Mutating a nanobody against the zinc chelation protein SecC

The target was the bacterial zinc chelation protein SecC: MGVAKLGTKRRPAVVRVRTEERAMEILDLCNEHGIQVIIGIEPDEQENISDVERILSKPAPAKAPPRVGRNDYCPCGSGKKYKKCCARLAPGA

The starting nanobody, numbered sequentially rather than by an antibody scheme, was: EVQLLESGGGEVQPGGSLRLSCAASGFTFSSYFMSWYRQAPGKQREWVSTISLGGATAYAESVKGRFTISRDNAKNTLYLQMSSLRAEDTAVYYCAAMLFDGDTGWVRFNPEATYWGQGTLVTVKP

Computed backbone of the complex, before any changes:
Amino acid sequence: MGVAKLGTKRRPAVVRVRTEERAMEILDLCNEHGIQVIIGIEPDEQENISDVERILSKPAPAKAPPRVGRNDYCPCGSGKKYKKCCARLAPGA
Amino acid sequence: EVQLLESGGGEVQPGGSLRLSCAASGFTFSSYFMSWYRQAPGKQREWVSTISLGGATAYAESVKGRFTISRDNAKNTLYLQMSSLRAEDTAVYYCAAMLFDGDTGWVRFNPEATYWGQGTLVTVKP
């Protein structure tokens, strides 16, 4: 079977927010752009709306980094390994 | 059997007001996010407004400031108070129950709601 496009009926965007009010903001945004979305409301977890951000994104920054292993140093310049820095901010998983 | 029964539609002059109601039965109304949608002749259905379990609301830009969604869980009824009506508000208005994915705490929002009403016609005369 082929892979469905993100934000469609067969592969909805999946996001996590902390409040019902924030969920309504995300719903408004998704409806404006025709994005199918599943929204989890989890007050004790960090918000993660990366699926929606990815669908709406402009072209990636010109300095898109090469693939970085989890144990490689983070390309953000923090001095931390990728798994302790930017990998924590990556969507789902 | 699940039912969503809209009422309150009718003809109104521009600038007028109407209050739509949606009586729900056959499911636990208080556990669903509820929405209004509308479909003008020859157009695709469009989202109008959603209200959450706790009363948080969202509105399409075209109706902000003119429409107010509310719910009365004790009466299993969803409302849409429409004011400052314009010709472009002419449409069949649909009540929709939005699936709450309750085993995980997730809520599914999209034009494919779980339950739909049959609609009530609002006509704003030119």

All structures and binding outcomes were predictions, with no experiments behind them.

The first candidate, Leu53Arg + Pro111Gly, changed CDR2 and CDR3 residues that only grazed the target's Glu20 and Gln36, respectively. With both in place, the binder was predicted to outbind the starting design, and it became the baseline. Arg53 formed a salt bridge and a backbone hydrogen bond with Glu20, while Gly111 made no lasting contact. Charge pairing may have helped, but neither mutation was tested alone.

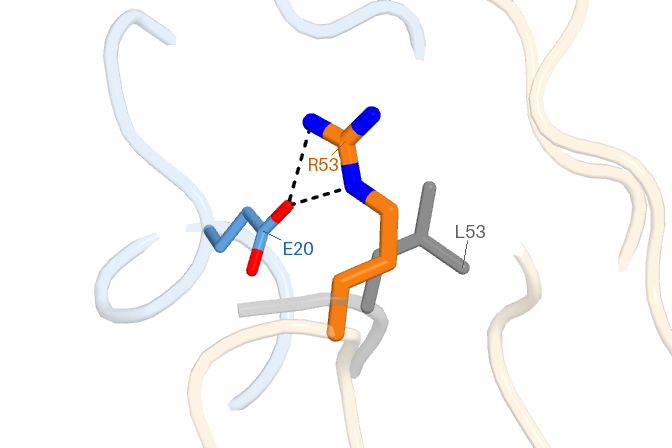
Leu53Arg beside target Glu20, with the old side chain gray, the new one orange and the target blue. Each close-up shows one of several predicted models, with close polar atoms joined by dashes; the description keeps to bonds found in a majority of the models.

In Gly105Phe + Phe109Leu, the glycine had made a backbone hydrogen bond with target Ile41; the phenylalanine had made one with target Val37 and packed against Leu27, Val37 and Ile39. The pair seemed to leave predicted affinity about where it was, so the baseline stood. Both bonds disappeared and Phe105 only brushed the target, but Leu109 still covered Leu27 and Ile39, which perhaps sufficed.

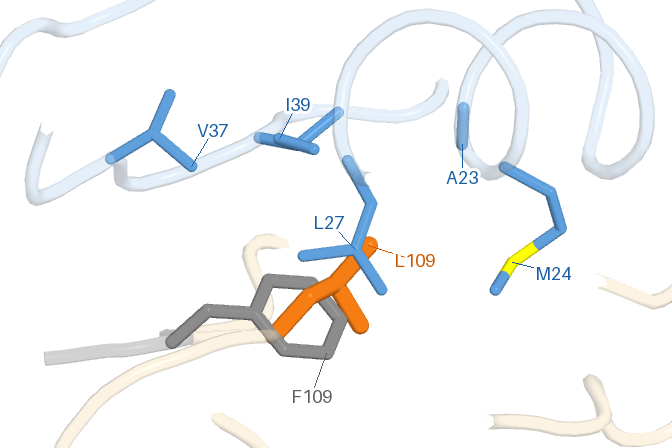
Phe109Leu among target Leu27, Val37 and Ile39.

Ala58Phe + Trp106Leu replaced an alanine resting on the target's helical Met24 and Leu27, and a tryptophan spanning its strand residues Val14, Val15 and Ile38 through Gly40. In simulations, this candidate was predicted to bind far less favorably than the baseline. No reliable pose emerged. Crowding at the helix, lost strand coverage or both could have been responsible.

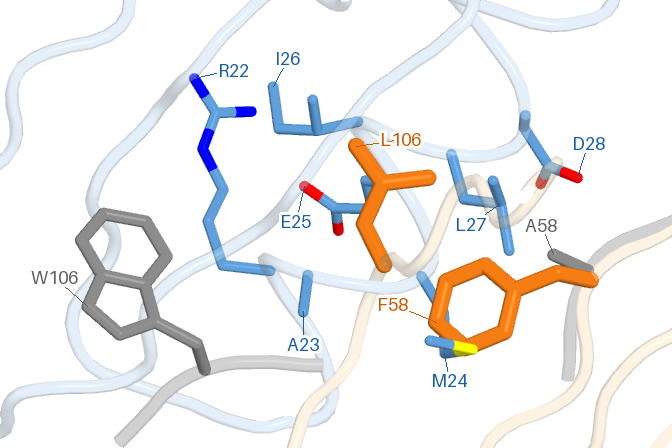
Ala58Phe + Trp106Leu laid onto the baseline pose, with target Arg22 through Asp28.

Ala58His + Val107Glu changed the same alanine and a valine whose backbone paired with target Ile39. With these mutations, the modelled binder fell far short of the baseline. It found no convincing placement, perhaps because histidine was too bulky or glutamate brought charge to a nonpolar surface.

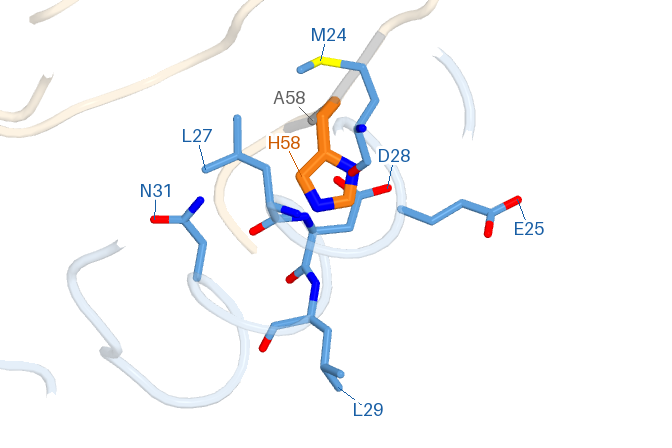
Ala58His laid onto the baseline pose, near target Met24, Leu27 and Asp28.

Trp106Tyr altered only the tryptophan lying across the target's strands. It appeared to leave predicted affinity much higher and was carried forward. Tyr106 kept most of the packing and added a hydrogen bond to target Glu42, although binder Arg53 and Tyr59 lost backbone bonds. An aromatic ring with a hydroxyl plausibly suited a hydrophobic patch with a polar rim.

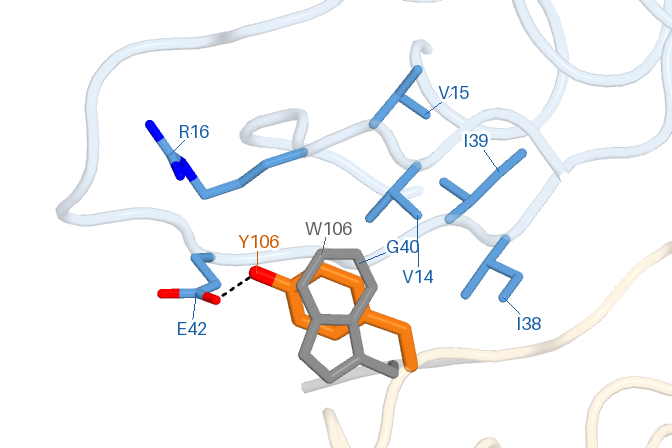
Trp106Tyr with target Val14, Ile38, Ile39, Gly40 and Glu42.

Asp101Asn neutralized a CDR3 residue that leaned on target Ile38. The candidate was predicted to bind less favorably than the baseline and was dropped. Asn101 had no stable contact, and binder Tyr106 lost its bond to target Glu42. Those losses may have outweighed the backbone bonds regained in CDR2.

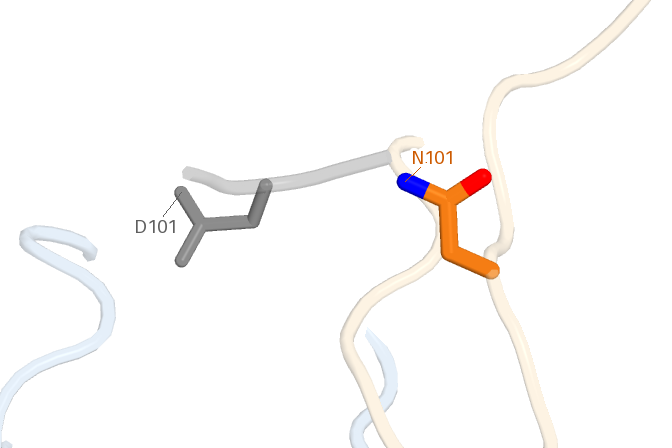
Asp101Asn, with the old binder laid onto the new pose and no target residue close enough to draw.

Arg53Asn shortened a side chain that by then scarcely reached target Glu20. With asparagine there, the binder was predicted to underperform the baseline. Asn53 touched Glu20 just as lightly, so the contacts did not explain the decline.

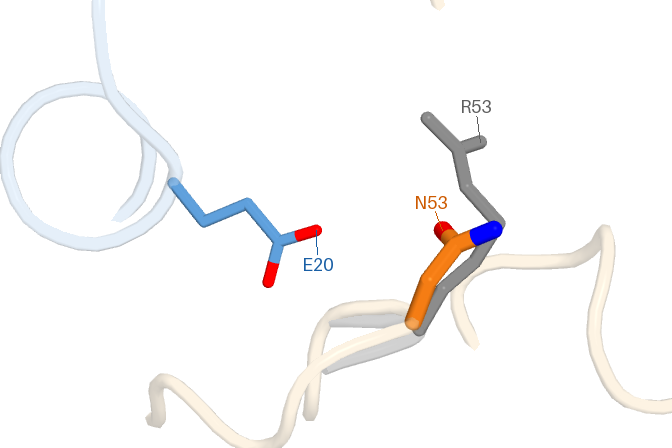
Arg53Asn beside target Glu20.

Ser52Ile + Ala58Val replaced a serine hydrogen-bonded to target Glu20 and the alanine against target Met24. Together they left computed affinity far lower. No trustworthy pose remained. Isoleucine could not supply the serine's hydroxyl, and both mutations added branched bulk where space was probably limited.

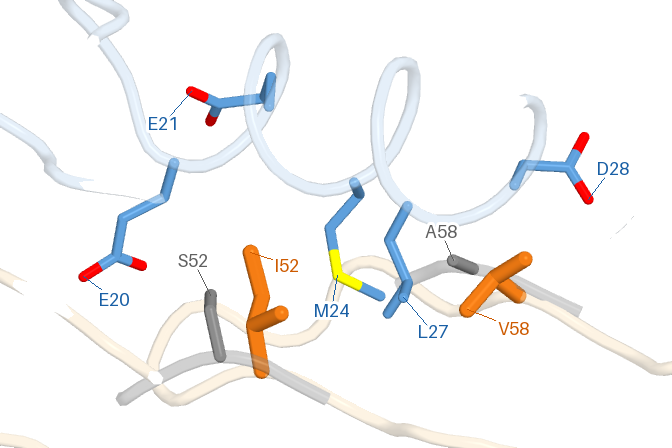
Ser52Ile + Ala58Val facing target Glu20, Met24 and Leu27.

Gly54Arg + Val107Leu changed residues with backbone hydrogen bonds to target Glu20 and Ile39, respectively. In simulations, the candidate's predicted binding was less favorable than the baseline's. Both bonds survived and Arg54 gained a salt bridge to target Glu21, but the pose shifted, and binder Thr50, Ala56 and Ala58 each lost a helix contact. The new charge pair apparently did not repay the lost packing.

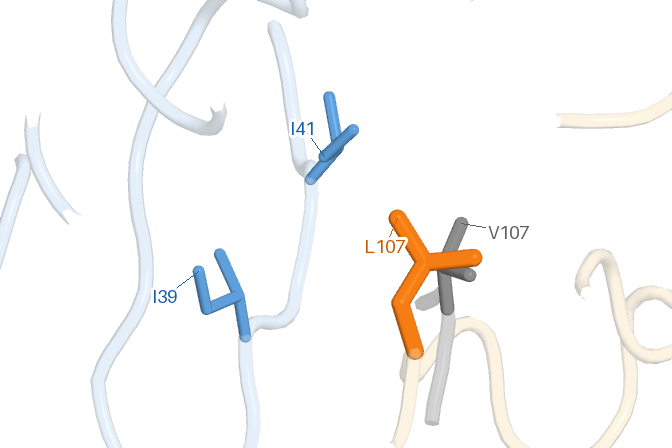
Val107Leu near target Ile39 and Ile41, with the old binder laid onto the new pose.

Arg53Leu + Phe109Pro replaced the arginine skimming target Glu20 and the phenylalanine on target Leu27, Val37 and Ile39. With this pair, the binder was predicted to outbind the baseline and took its place. Leu53 remained peripheral. Pro109 kept all three packing partners but, lacking an amide hydrogen, lost the backbone bond to Val37. Elsewhere, binder Gly105 bonded to target Ile41 and binder Asn110 reached Leu27, while Tyr106 lost its bond to target Glu42. Proline may have steadied the loop, though its contribution was not isolated.

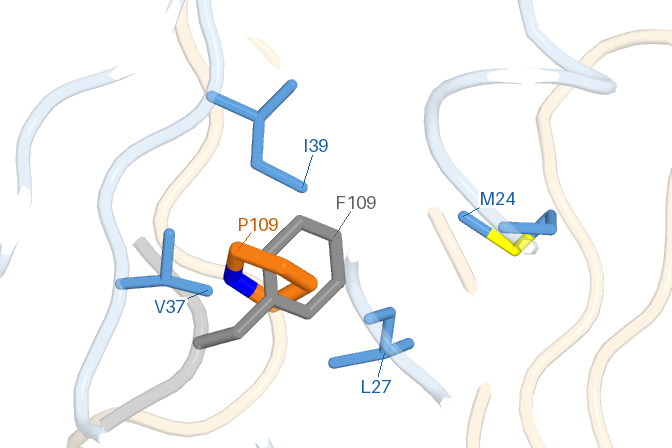
Phe109Pro among target Met24, Leu27, Val37 and Ile39.

Pro109Arg + Gly111Arg changed that proline and a glycine lightly touching target Gln36. The mutations seemed to leave predicted affinity far below the baseline. The complex had no dependable pose, plausibly because Arg109 brought charge into a hydrophobic patch, although Arg111 could also have interfered.

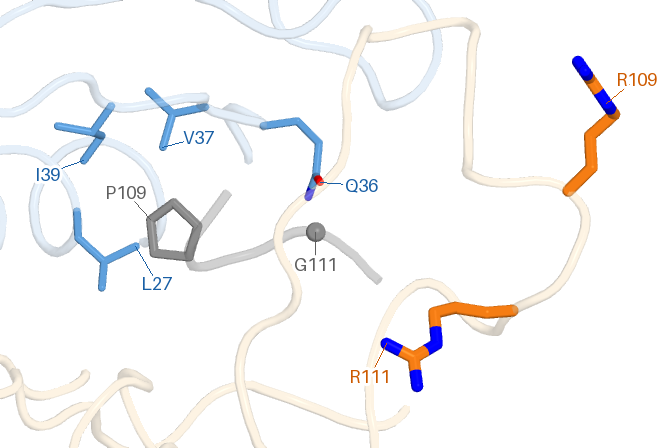
Pro109Arg + Gly111Arg laid onto the baseline pose, with target Leu27, Gln36, Val37 and Ile39.

Met98Asp altered a CDR3 residue with no persistent target contact. The candidate's computed binding was far less favorable than the baseline's. Asp98 made no stable contact either, leaving the result unexplained by the interface. The methionine may have supported the loop from within.

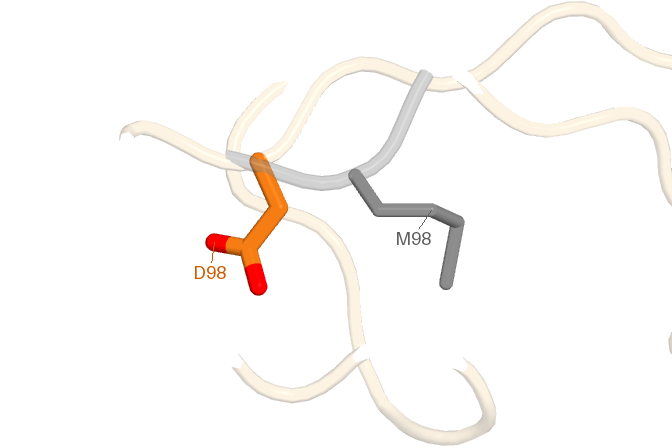
Met98Asp, with no target residue close enough to draw.

Gly105Thr added a side chain where the binder's backbone paired with target Ile41. With it in place, the binder was predicted to trail the baseline by a wide margin. No reliable pose was found. Size alone seemed an inadequate reason, since phenylalanine had been tolerated in an earlier pair; threonine's branching near the backbone, or the since-altered loop, may have mattered.

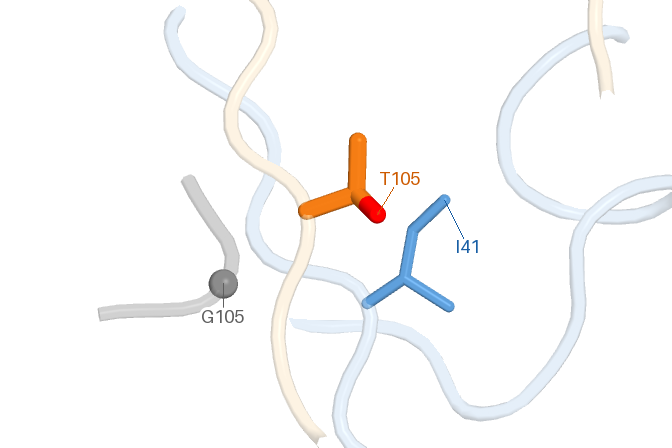
Gly105Thr beside target Ile41.

Val107Met + Pro109Val replaced the valine paired with target Ile39 and the proline on target Leu27, Val37 and Ile39. Computed affinity came out much lower. Met107 kept its backbone bond, and Val109 traded packing on Val37 for a backbone bond to it. However, binder Gly105 and Asn110 lost backbone bonds to target Ile41 and Gln36, suggesting a poorer fit along the loop.

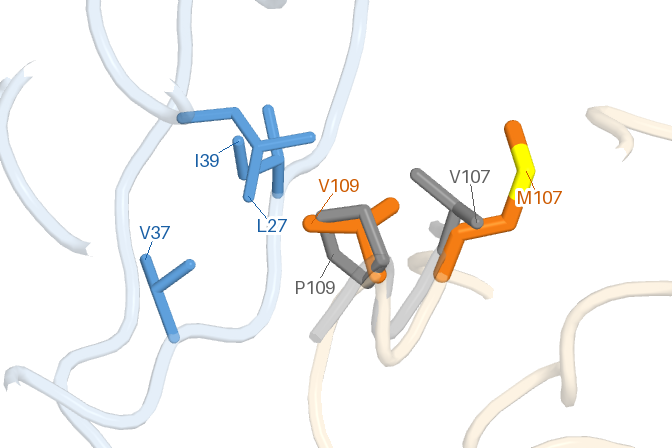
Val107Met + Pro109Val with target Leu27, Val37 and Ile39.

Tyr59Arg changed a CDR2 residue that only brushed target Asp28. In simulations, the candidate was predicted to bind more favorably, and it became the baseline. Arg59 formed a salt bridge and a backbone hydrogen bond with Asp28, which lost its bridge to binder Lys64. Binder Ala56 and Ala58 gained helix contacts, so the new pairing probably seated CDR2 more snugly.

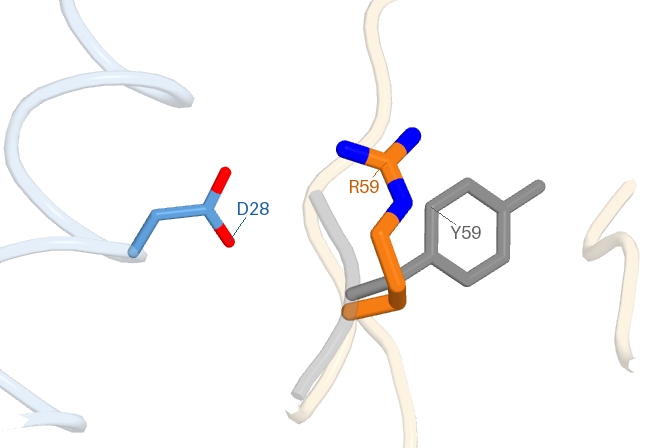
Tyr59Arg beside target Asp28.

Gly54Ala added a methyl group to a residue whose backbone bonded to target Glu20. With alanine in place, the modelled binder roughly matched the baseline, which was retained. The bond persisted, and the methyl apparently made little difference.

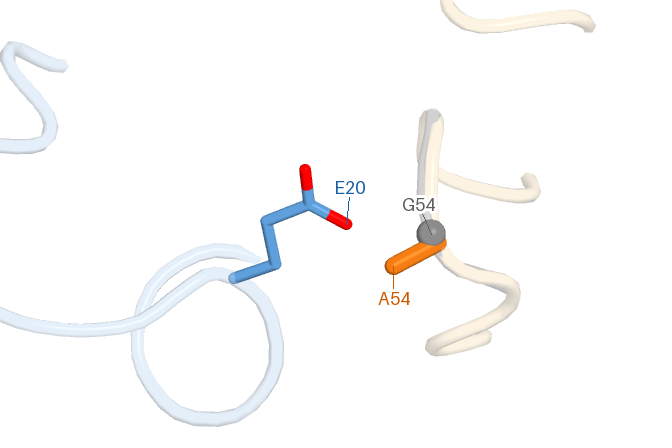
Gly54Ala beside target Glu20.

Thr57Ser trimmed a residue in glancing contact with target Met24. It seemed to leave predicted affinity about unchanged and was not kept. Ser57 remained marginal. Binder Arg59 lost its salt bridge to target Asp28, hinting that the bridge alone did not account for that arginine's benefit.

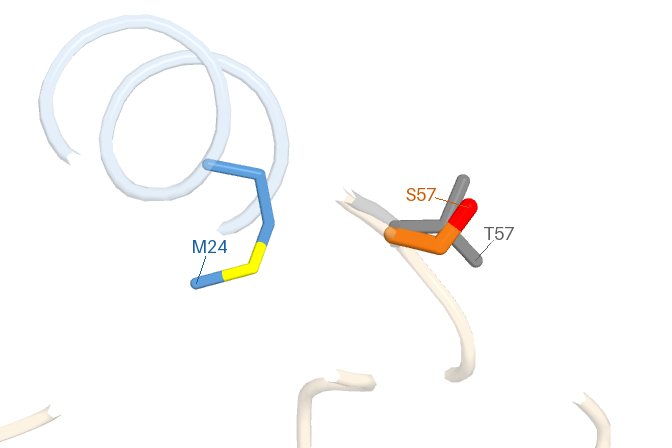
Thr57Ser beside target Met24.

Thr50Val swapped a hydroxyl for a methyl in a residue resting on target Met24 and Leu27. The candidate was predicted to bind far less favorably than the baseline. Val50 retained only Met24, while binder Pro109 and Asn110 lost contacts along target Ile35 to Val37. The hydroxyl may have helped position CDR3.

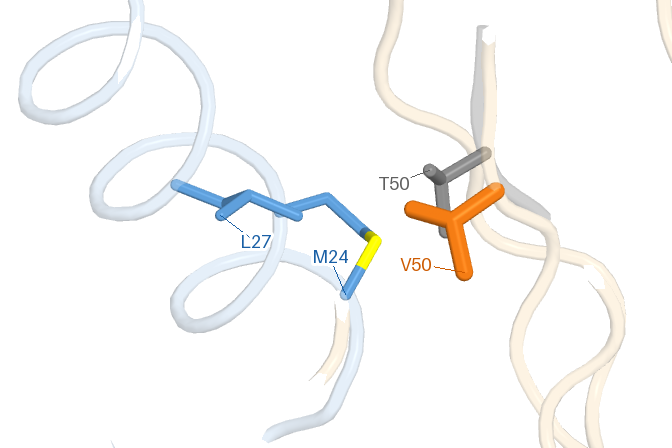
Thr50Val with target Met24 and Leu27.

The best design overall carried Tyr59Arg + Trp106Tyr + Phe109Pro + Pro111Gly, with position 53 back at leucine. It had a confidently modelled interface and was predicted to bind far better than the start: EVQLLESGGGEVQPGGSLRLSCAASGFTFSSYFMSWYRQAPGKQREWVSTISLGGATARAESVKGRFTISRDNAKNTLYLQMSSLRAEDTAVYYCAAMLFDGDTGYVRPNGEATYWGQGTLVTVKP

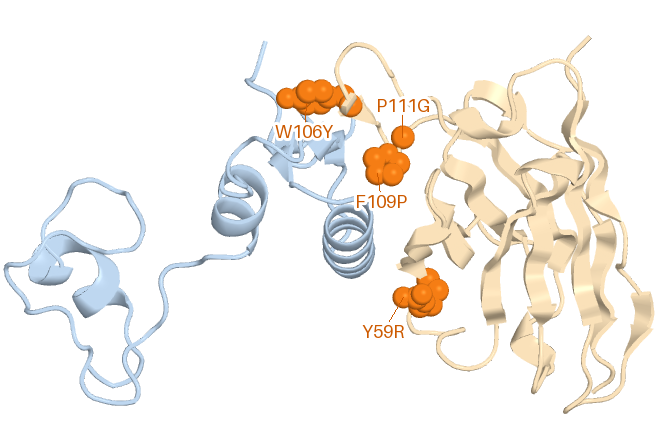
The final complex, with the target pale blue, the binder pale orange and side chains differing from the start as orange spheres.

The predictions favored a binder that held the target's helix with CDR2 and its strand edge with CDR3. At the helix, they favored Thr50 and small residues at 56 and 58 around target Met24 and Leu27, flanked by the binder's aromatic Phe33 and Trp47. Binder Ser52 and the backbone of a small residue at 54 bonded to target Glu20, and binder Arg59 met target Asp28.

Along the strand, they favored backbone pairing from Gly105 and Val107 to target Ile41 and Ile39, and proline at 109 on the hydrophobic patch. Tyrosine suited position 106, where it finally bonded to target Arg16, and binder Asn110 bonded to target Asn31 and Ile35 through Val37. The predictions argued against valine at 50, asparagine at 53 or 101, aspartate at 98 and threonine at 105. Bulk at 58, replacing Val107 and charge at 109 also looked worth avoiding, although that evidence came only from paired mutations.